# Editing a nanobody against a Prauserella zinc-finger protein

The target is a transcription factor zinc-finger domain-containing protein from Prauserella, possibly a single domain of it: MSNMSDAVPCPRCHGQGVVLTAKIVRTQELIRICDECDAVWPPDADLDVRRFVDFGTYMERQGFPGLWDEIVEL

The starting binder is a 124-residue nanobody: DVQLVESGGGLVQPGGSLRLSCAYSGSTISNGAFDWYRQAPGKERELVAGIAKNYRGRADSTNYADSVKGRFTISRDSAKNTVYLQMNSLKPEDTAVYYCNAEVGRNWNSEDYWGQGTQVTVSS

Folding the sequences together gives this model.
């Protein structure tokens, strides 16, 4: 039986972090996010090192603070 | 436009210290990740150290190549828009051009930005 969430080594931060599934509390949007470098991918996308957004940038463009209290790990 | 400007290189004797600076400007670059790379003549460019924001409320996450662990420290002063590489206990094999690199993710695309490089020479 597989884990309820699959952690994958982050391609952006040279393997220092793992990419986890999280939910943005305010919007209920699911994302995948690296726990060491804040790189964000869509929840069902391949982890492509050329196709991420920085969490701070993503949240700021929605008018939200790029703060860690804004998400919960699943 | 994003700009990265390295400074602080020079000639130093073995066992000495230098601090490199990478001054950055441009929108959203501070949300990205910064790396120092180096390239010695005839060799491939190699990662030296990296620093990135961490969403769990820690200051910054850092990483280092094995060859520099314990001797080099990467840091950031966000008020000055500058990333630093403190290099202690320098060795001749640290001789290289050092490059600052920023990886910035926008609109589901990442872009790499590079400075011009700064020469570090460690020589007896």
């Amino acid at each position: 039986m597989s884990n309820m969430s699959d952690a994958v080594p982050c391609p952006r931060c040279h393997g220092q972090g793992v990419v986890l599934t999280a939910k943005i509390v305010r919007t209920q949007e699911l994302i995948r996010i690296c726990d060491e470098c804040d790189a964000v991918w869509p929840p069902d996308a391949d982890l492509d090192v050329r196709r991420f957004v920085d969490f701070g940038t993503y949240m700021e463009r929605q008018g939200f603070p790029g703060l860690w209290d804004e998400i919960v790990e699943l | 436009d994003v700009q990265l400007v390295e400074s602080g290189g020079g000639l130093v004797q073995p066992g000495g210290s230098l601090r490199l600076s990478c001054a950055y400007s441009g929108s959203t670059i501070s949300n990205g990740a910064f790396d120092w790379y180096r390239q010695a003549p005839g060799k491939e460019r190699e990662l030296v150290a990296g620093i990135a924001k961490n969403y769990r409320g820690r200051a910054d996450s850092t990483n280092y190549a094995d060859s520099v662990k314990g001797r080099f420290t990467i840091s950031r002063d966000s008020a000055k828009n500058t990333v630093y590489l403190q290099m202690n206990s320098l060795k001749p094999e640290d001789t290289a051009v050092y490059y600052c690199n920023a990886e910035v993710g926008r609109n589901w695309n990442s872009e790499d930005y590079w400075g011009q490089g700064t020469q570090v020479t460690v020589s007896s």

The nanobody's binding loops meet different parts of the target. CDR1 reaches R12, H14 and the helix carrying T57 and E60; CDR2 faces the largely acidic stretch from D35 to D38; and CDR3 runs along V49 to D54. Numbering is sequential along each chain and follows no antibody scheme.

All structures and binding outcomes here come from computation, not experiment. Every edit is made on the nanobody, and each design is compared with the template, the best design so far.

## 1. R56K

In CDR2, R56 rests against the target's D35. Does R56K, which keeps the positive charge, make a difference?

Computed binding is about level, so the template stays. The lysine forms a salt bridge with the target's E73, and the nanobody's N63 gains a hydrogen bond to target Q16. Either basic residue seems to suit these acidic surroundings.

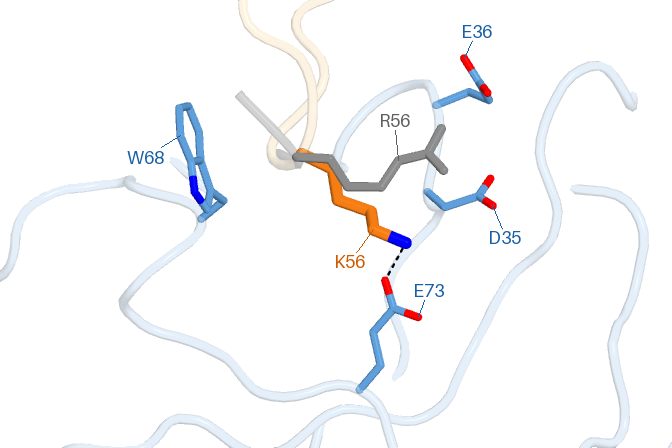
R56K near target D35, E36, W68 and E73, with the old side chain gray, the new one orange and target residues blue. In every panel, a dashed line is a polar contact in that particular model; the description keeps to bonds found in a majority of the models.

## 2. N109Y/S110R

CDR3's N109 and S110 pair backbone to backbone with the target's F52 and R50, respectively. S110 also touches both residues and hydrogen-bonds to the backbone of target V49. What comes of N109Y/S110R?

This design ranks better and becomes the template. The backbone pairing survives, and R110 lies across target V49, R50 and F52. The nanobody's R56 and R58 gain salt bridges to target D35 and D69. Arginine's long side chain may add packing, but neither edit is tested alone.

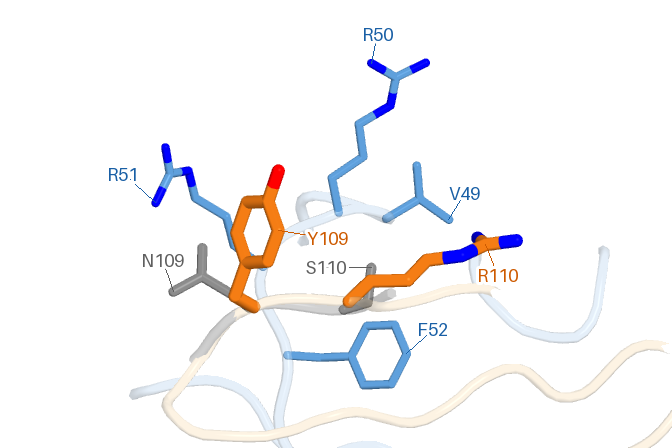
N109Y/S110R beside target V49, R50, R51 and F52.

## 3. V104H/W108L

In CDR3, V104 only grazes the target's R12, F52 and D54, while W108 packs against target V40, W41, P42, F52, V53 and Y58. How does V104H/W108L fare?

It falls far behind in the prediction, with no reliable binding mode. Leucine probably cannot cover the hydrophobic patch as tryptophan does, though the histidine may share the blame.

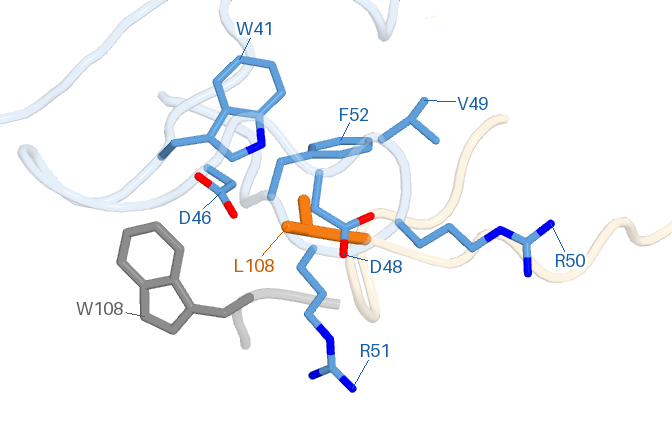
W108L laid onto the template's pose, with target W41 and V49 to F52.

## 4. G32Y

CDR1's G32 lightly brushes the target's R12 and D54. What does G32Y do there?

Computed binding drops sharply, and the nanobody cannot be placed with confidence. The spot may be too tight for a ring, or the loop may need glycine's flexibility.

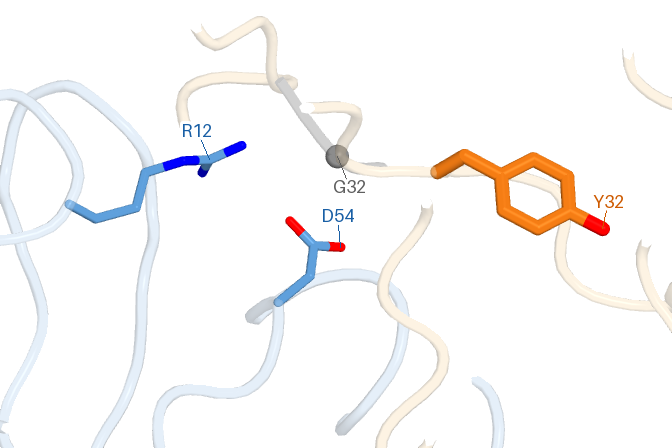
G32Y near target R12 and D54.

## 5. T28S/R58K/Y109F

T28 in CDR1 touches target T57, R58 in CDR2 forms a salt bridge with target D69, and Y109 pairs with the backbone of target F52. What happens with the conservative edits T28S/R58K/Y109F?

The design is far inferior by the score and has no dependable pose. The contacts do not explain so large a loss or single out an edit.

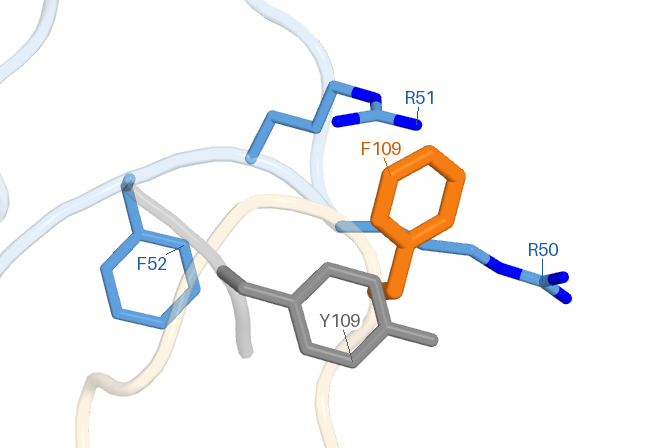
Y109F laid onto the template's pose, with target R50, R51 and F52.

## 6. G105D

CDR3's G105 hydrogen-bonds through its backbone to the target's D54. Where does G105D leave the design?

It ranks much worse, and its placement is uncertain. So close an approach probably leaves little room for a side chain, and an acid would also repel target D54.

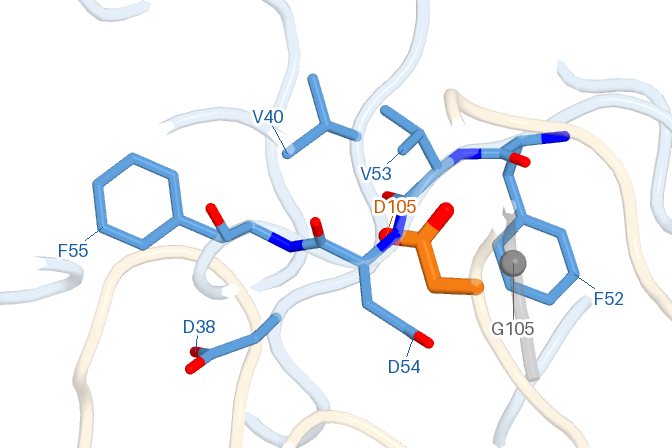
G105D laid onto the template's pose, with target D38, V40 and F52 to F55.

## 7. G32D/A52V/R110Y

G32 skims target R12 and D54, A52 in CDR2 sits against target C37, and R110 covers target V49, R50 and F52. What is the effect of G32D/A52V/R110Y?

The prediction puts it far behind, without a convincing complex. Losing glycine 32 is again a plausible cause, but the other edits could also crowd the interface.

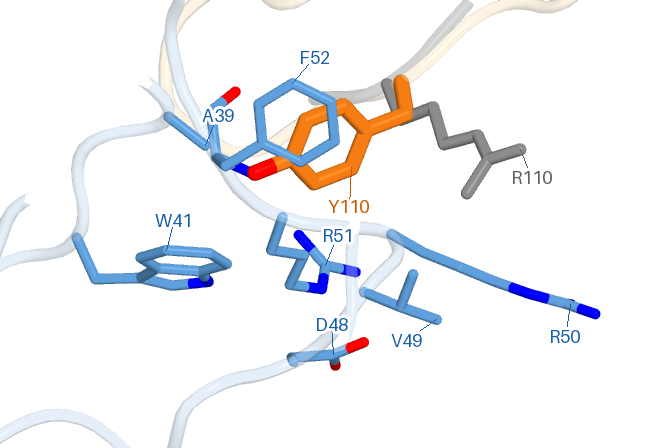
R110Y laid onto the template's pose, with target W41 and V49 to F52.

## 8. N31D/G105S

CDR1's N31 touches target G56 and hydrogen-bonds to target T57 and E60, while G105 holds target D54. How does N31D/G105S compare?

Computed binding goes down steeply, and no trustworthy pose emerges. Aspartate would face the negative charge of target E60, and even serine may be too large at 105. Either could be responsible.

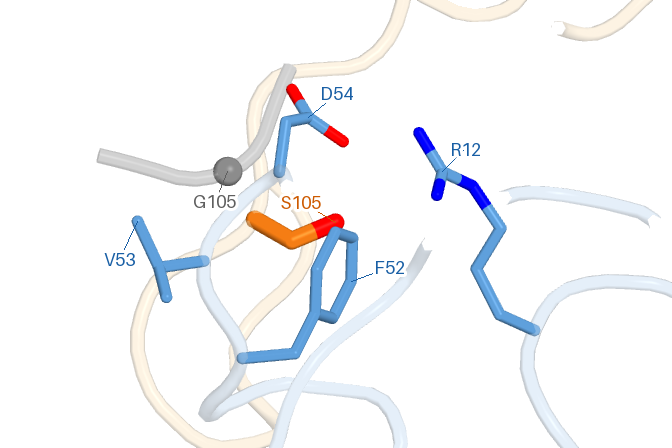
G105S laid onto the template's pose, with target R12, F52, V53 and D54.

## 9. Y55F/R56Y/G105S

CDR2's Y55 lies against target I33, D38, W68 and I71, with a backbone hydrogen bond to D38. R56 forms salt bridges with target D35 and E73, and G105 bonds to target D54. What follows from Y55F/R56Y/G105S?

The design ranks far worse and finds no secure placement. Tyrosine at 56 cannot form those salt bridges, but replacing G105 might be enough by itself.

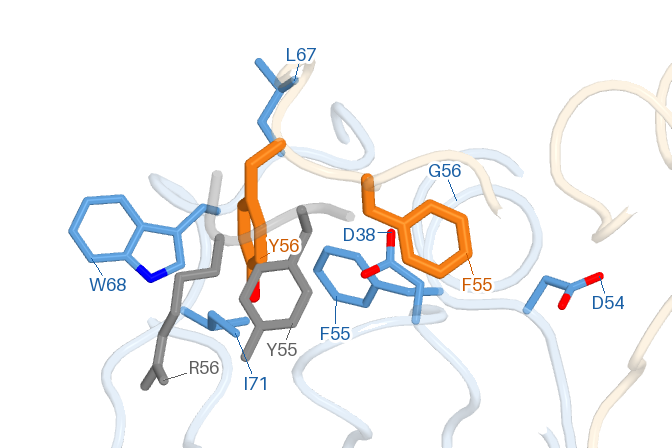
Y55F/R56Y laid onto the template's pose, with target D38, L67, W68 and I71.

## 10. Y109I

Y109 shares a backbone hydrogen bond with the target's F52. Does Y109I shift the ranking?

The score is essentially unchanged, and the template stays. Isoleucine keeps that bond, and the nanobody's R110 gains one to the backbone of target V49. Position 109 appears to work mainly through its backbone.

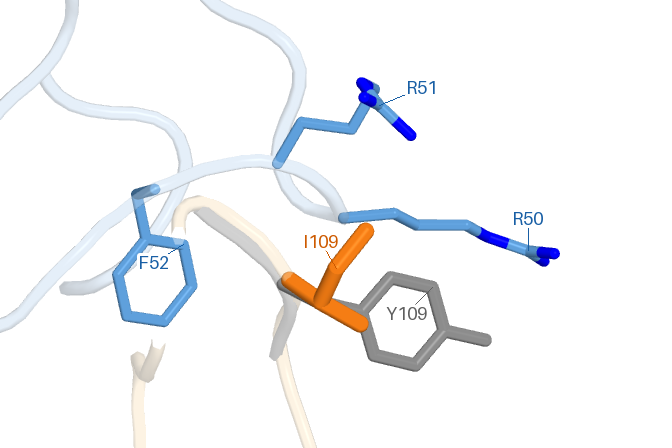
Y109I beside target R50, R51 and F52.

## 11. N31T

N31 meets the target's helix at G56, T57 and E60. How does another neutral, polar residue do, in N31T?

It comes out far behind in the prediction, with no reliable pose. Threonine is shorter and branched, so it probably cannot reproduce the amide's hydrogen bonds.

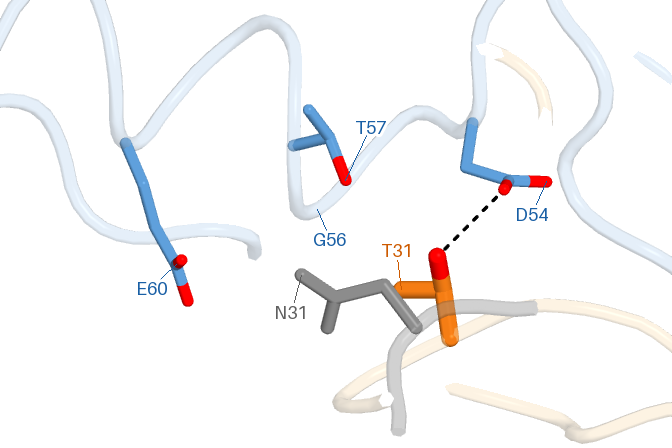
N31T near target D54, G56, T57 and E60.

## 12. E103N

CDR3's E103 holds the target's R12 by a salt bridge and a backbone hydrogen bond. What does removing the charge with E103N do?

Computed binding goes up, making this the template. N103 keeps the backbone bond and replaces the salt bridge with a hydrogen bond. The nanobody's D35 regains a hydrogen bond to target H14, while its T28 leaves target T57. A neutral partner may suit R12 because the wider surface is acidic.

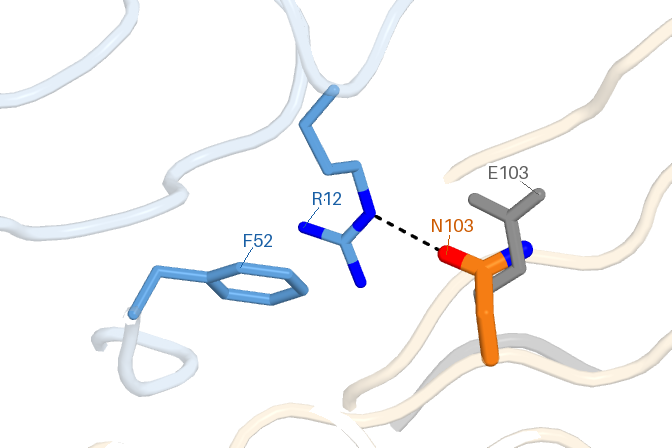
E103N beside target R12 and F52.

## 13. N31D/D35P/R56H

N31 bonds to target T57 and E60, and the nanobody's D35 to target H14. R56 forms salt bridges with target D35 and E73 and touches target W68. Where does N31D/D35P/R56H land?

It ranks much worse, and the complex is no longer confidently modelled. Each edit threatens polar contacts, and proline may distort the backbone, so the cause cannot be isolated.

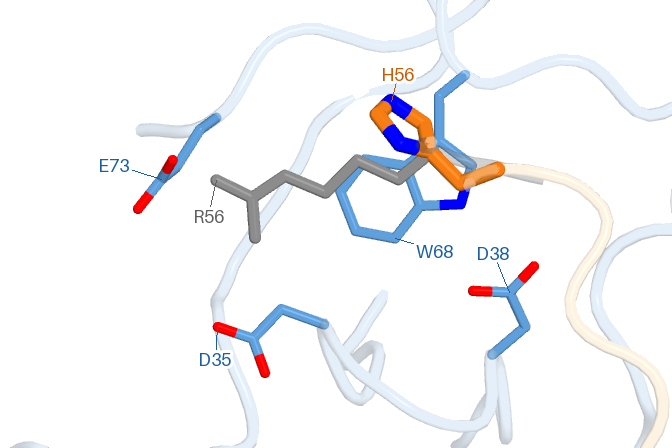
R56H near target D35, D38, W68 and E73.

## 14. Y55R/V104R

Y55 now lies against target D38, G66 and L67, keeping its backbone bond to D38. V104 still just grazes target R12, F52 and D54. What do the arginines of Y55R/V104R bring?

The result is far inferior by the score, with no settled pose. Arginine at 104 could crowd or repel target R12, though the edit at 55 may also contribute.

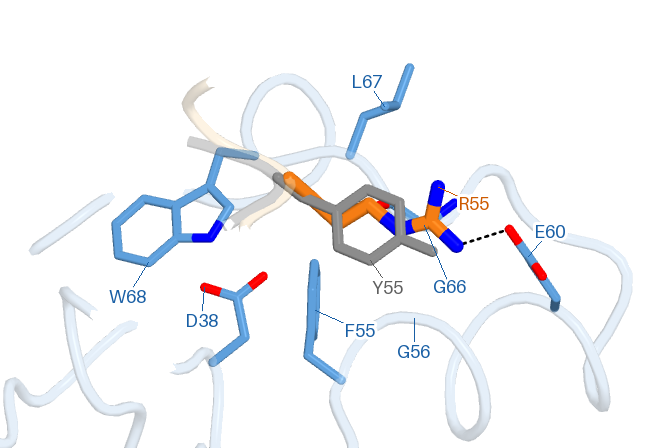
Y55R near target D38, E60, G66, L67 and W68.

## 15. R106D

CDR3's R106 sits close to a like charge, the target's R61. What does reversing it with R106D do?

The design ranks about the same, so R106 stays. D106 forms a salt bridge with target R61 and touches target T57, but the nanobody's N54 loses its hydrogen bond to the backbone of target D35. Gain and loss may cancel.

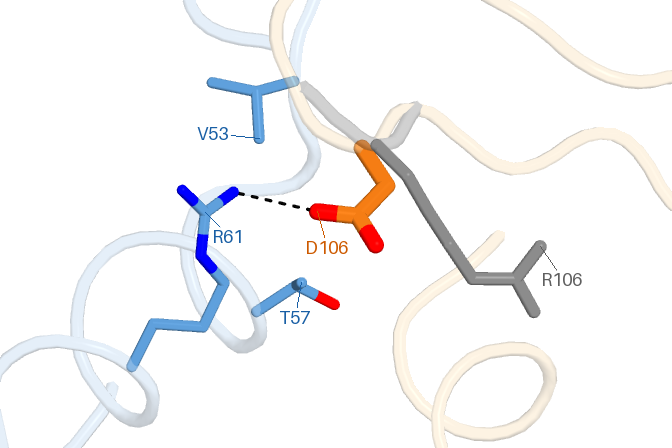
R106D near target V53, T57 and R61.

## 16. G105Q/Y109T

G105 bonds to target D54, and Y109 now touches and hydrogen-bonds to target R51 besides pairing with target F52. How does G105Q/Y109T turn out?

Computed binding falls a long way, leaving the pose uncertain. Since 109 accepts isoleucine and every design replacing G105 does badly, glutamine is the likelier cause.

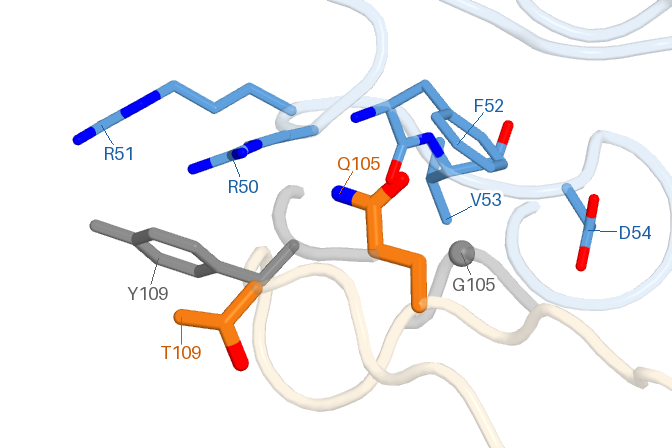
G105Q/Y109T laid onto the template's pose, with target R50 to D54.

## 17. Y55G

Y55 rests its ring by target D38, G66 and L67. What happens when Y55G removes the side chain altogether?

The design comes out ahead in the prediction and takes over as template. G55 keeps the backbone bond to target D38 and adds one to the backbone of target W68. Glycine probably lets the loop settle closer.

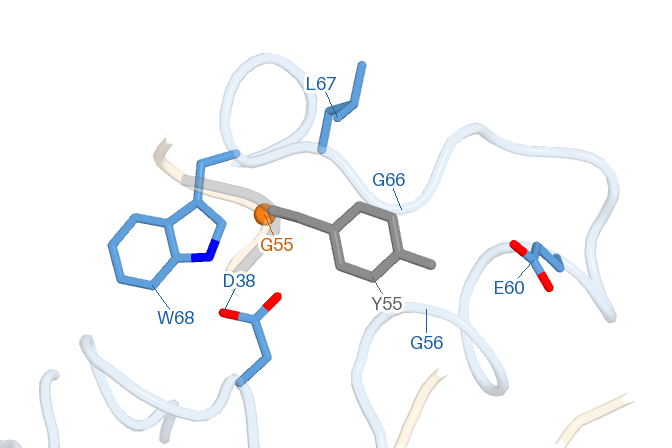
Y55G near target D38, G66, L67 and W68.

## 18. S30R/N54S/G57R

S30 in CDR1 and G57 in CDR2 make no lasting contact. CDR2's N54 bonds to the backbone of target D35 and touches target E36. What does S30R/N54S/G57R change?

This design is superior by the score and is carried forward. R30 and R57 form salt bridges with target E60 and E36, respectively, while S54 keeps the asparagine's contacts. The nanobody's D35 now packs against target H14, and G55 loses its bond to target W68. Charge pairing plausibly helps, though no edit is isolated.

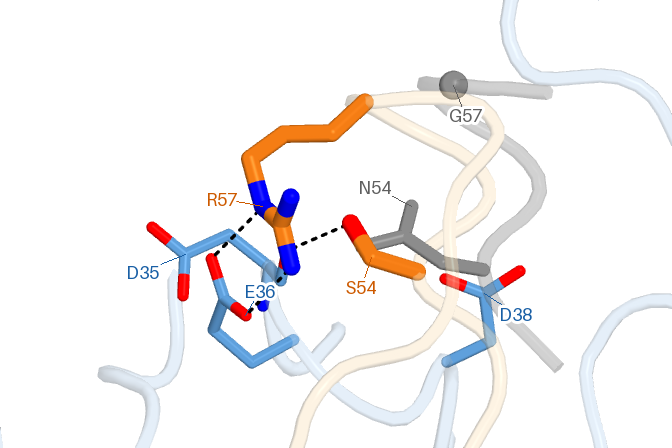
N54S/G57R beside target D35, E36 and D38.

## 19. S54Y

S54 bonds to the backbone of target D35 and touches target E36. What does a larger side chain do, in S54Y?

It ranks far worse. Tyrosine touches both residues but loses the hydrogen bond. The salt bridges from R56 to target D35 and from R57 to target E36 disappear, as does the packing of the nanobody's D35 on target H14. The ring probably pushes CDR2 out of position.

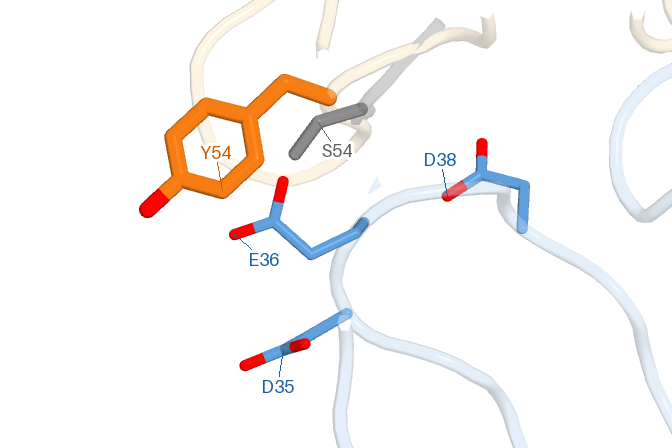
S54Y beside target D35, E36 and D38.

## What the target wants

Design 18 is the best overall, ranking far better than the start with a confidently predicted interface. It carries S30R/N54S/Y55G/G57R/E103N/N109Y/S110R: DVQLVESGGGLVQPGGSLRLSCAYSGSTIRNGAFDWYRQAPGKERELVAGIAKSGRRRADSTNYADSVKGRFTISRDSAKNTVYLQMNSLKPEDTAVYYCNANVGRNWYREDYWGQGTQVTVSS

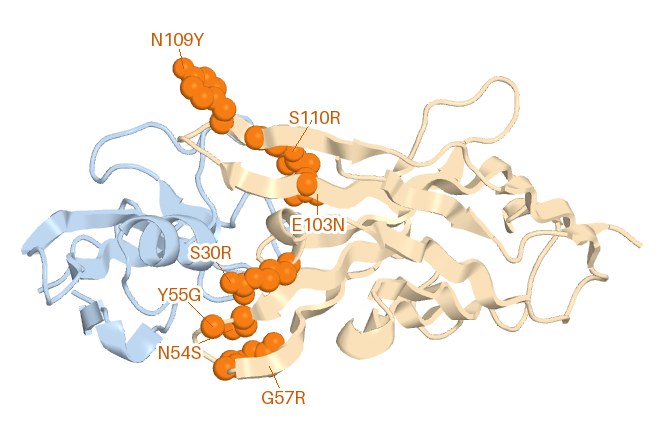
The final complex, with the target pale blue, the nanobody pale orange and side chains that differ from the start as orange spheres.

The predictions favor a CDR3 whose backbone, at 105, 109 and 110, pairs with target D54, F52 and R50. They favor glycine at 105, tryptophan at 108 on the hydrophobic patch, and a neutral amide at 103 beside target R12. Position 109 accepts tyrosine or isoleucine.

In CDR1, they favor N31 against the target's helix and glycine at 32. In CDR2, they favor a small polar residue at 54 and glycine at 55. Arginines at 30, 56, 57 and 58 meet the target's E60, D35, E73, E36 and D69, although their separate contributions are unresolved.

The predictions argue against replacing N31, G32 or G105, or putting a bulky ring at 54. They also caution against choosing an edit only for its salt bridge, since gaining one at 106 leaves computed binding level.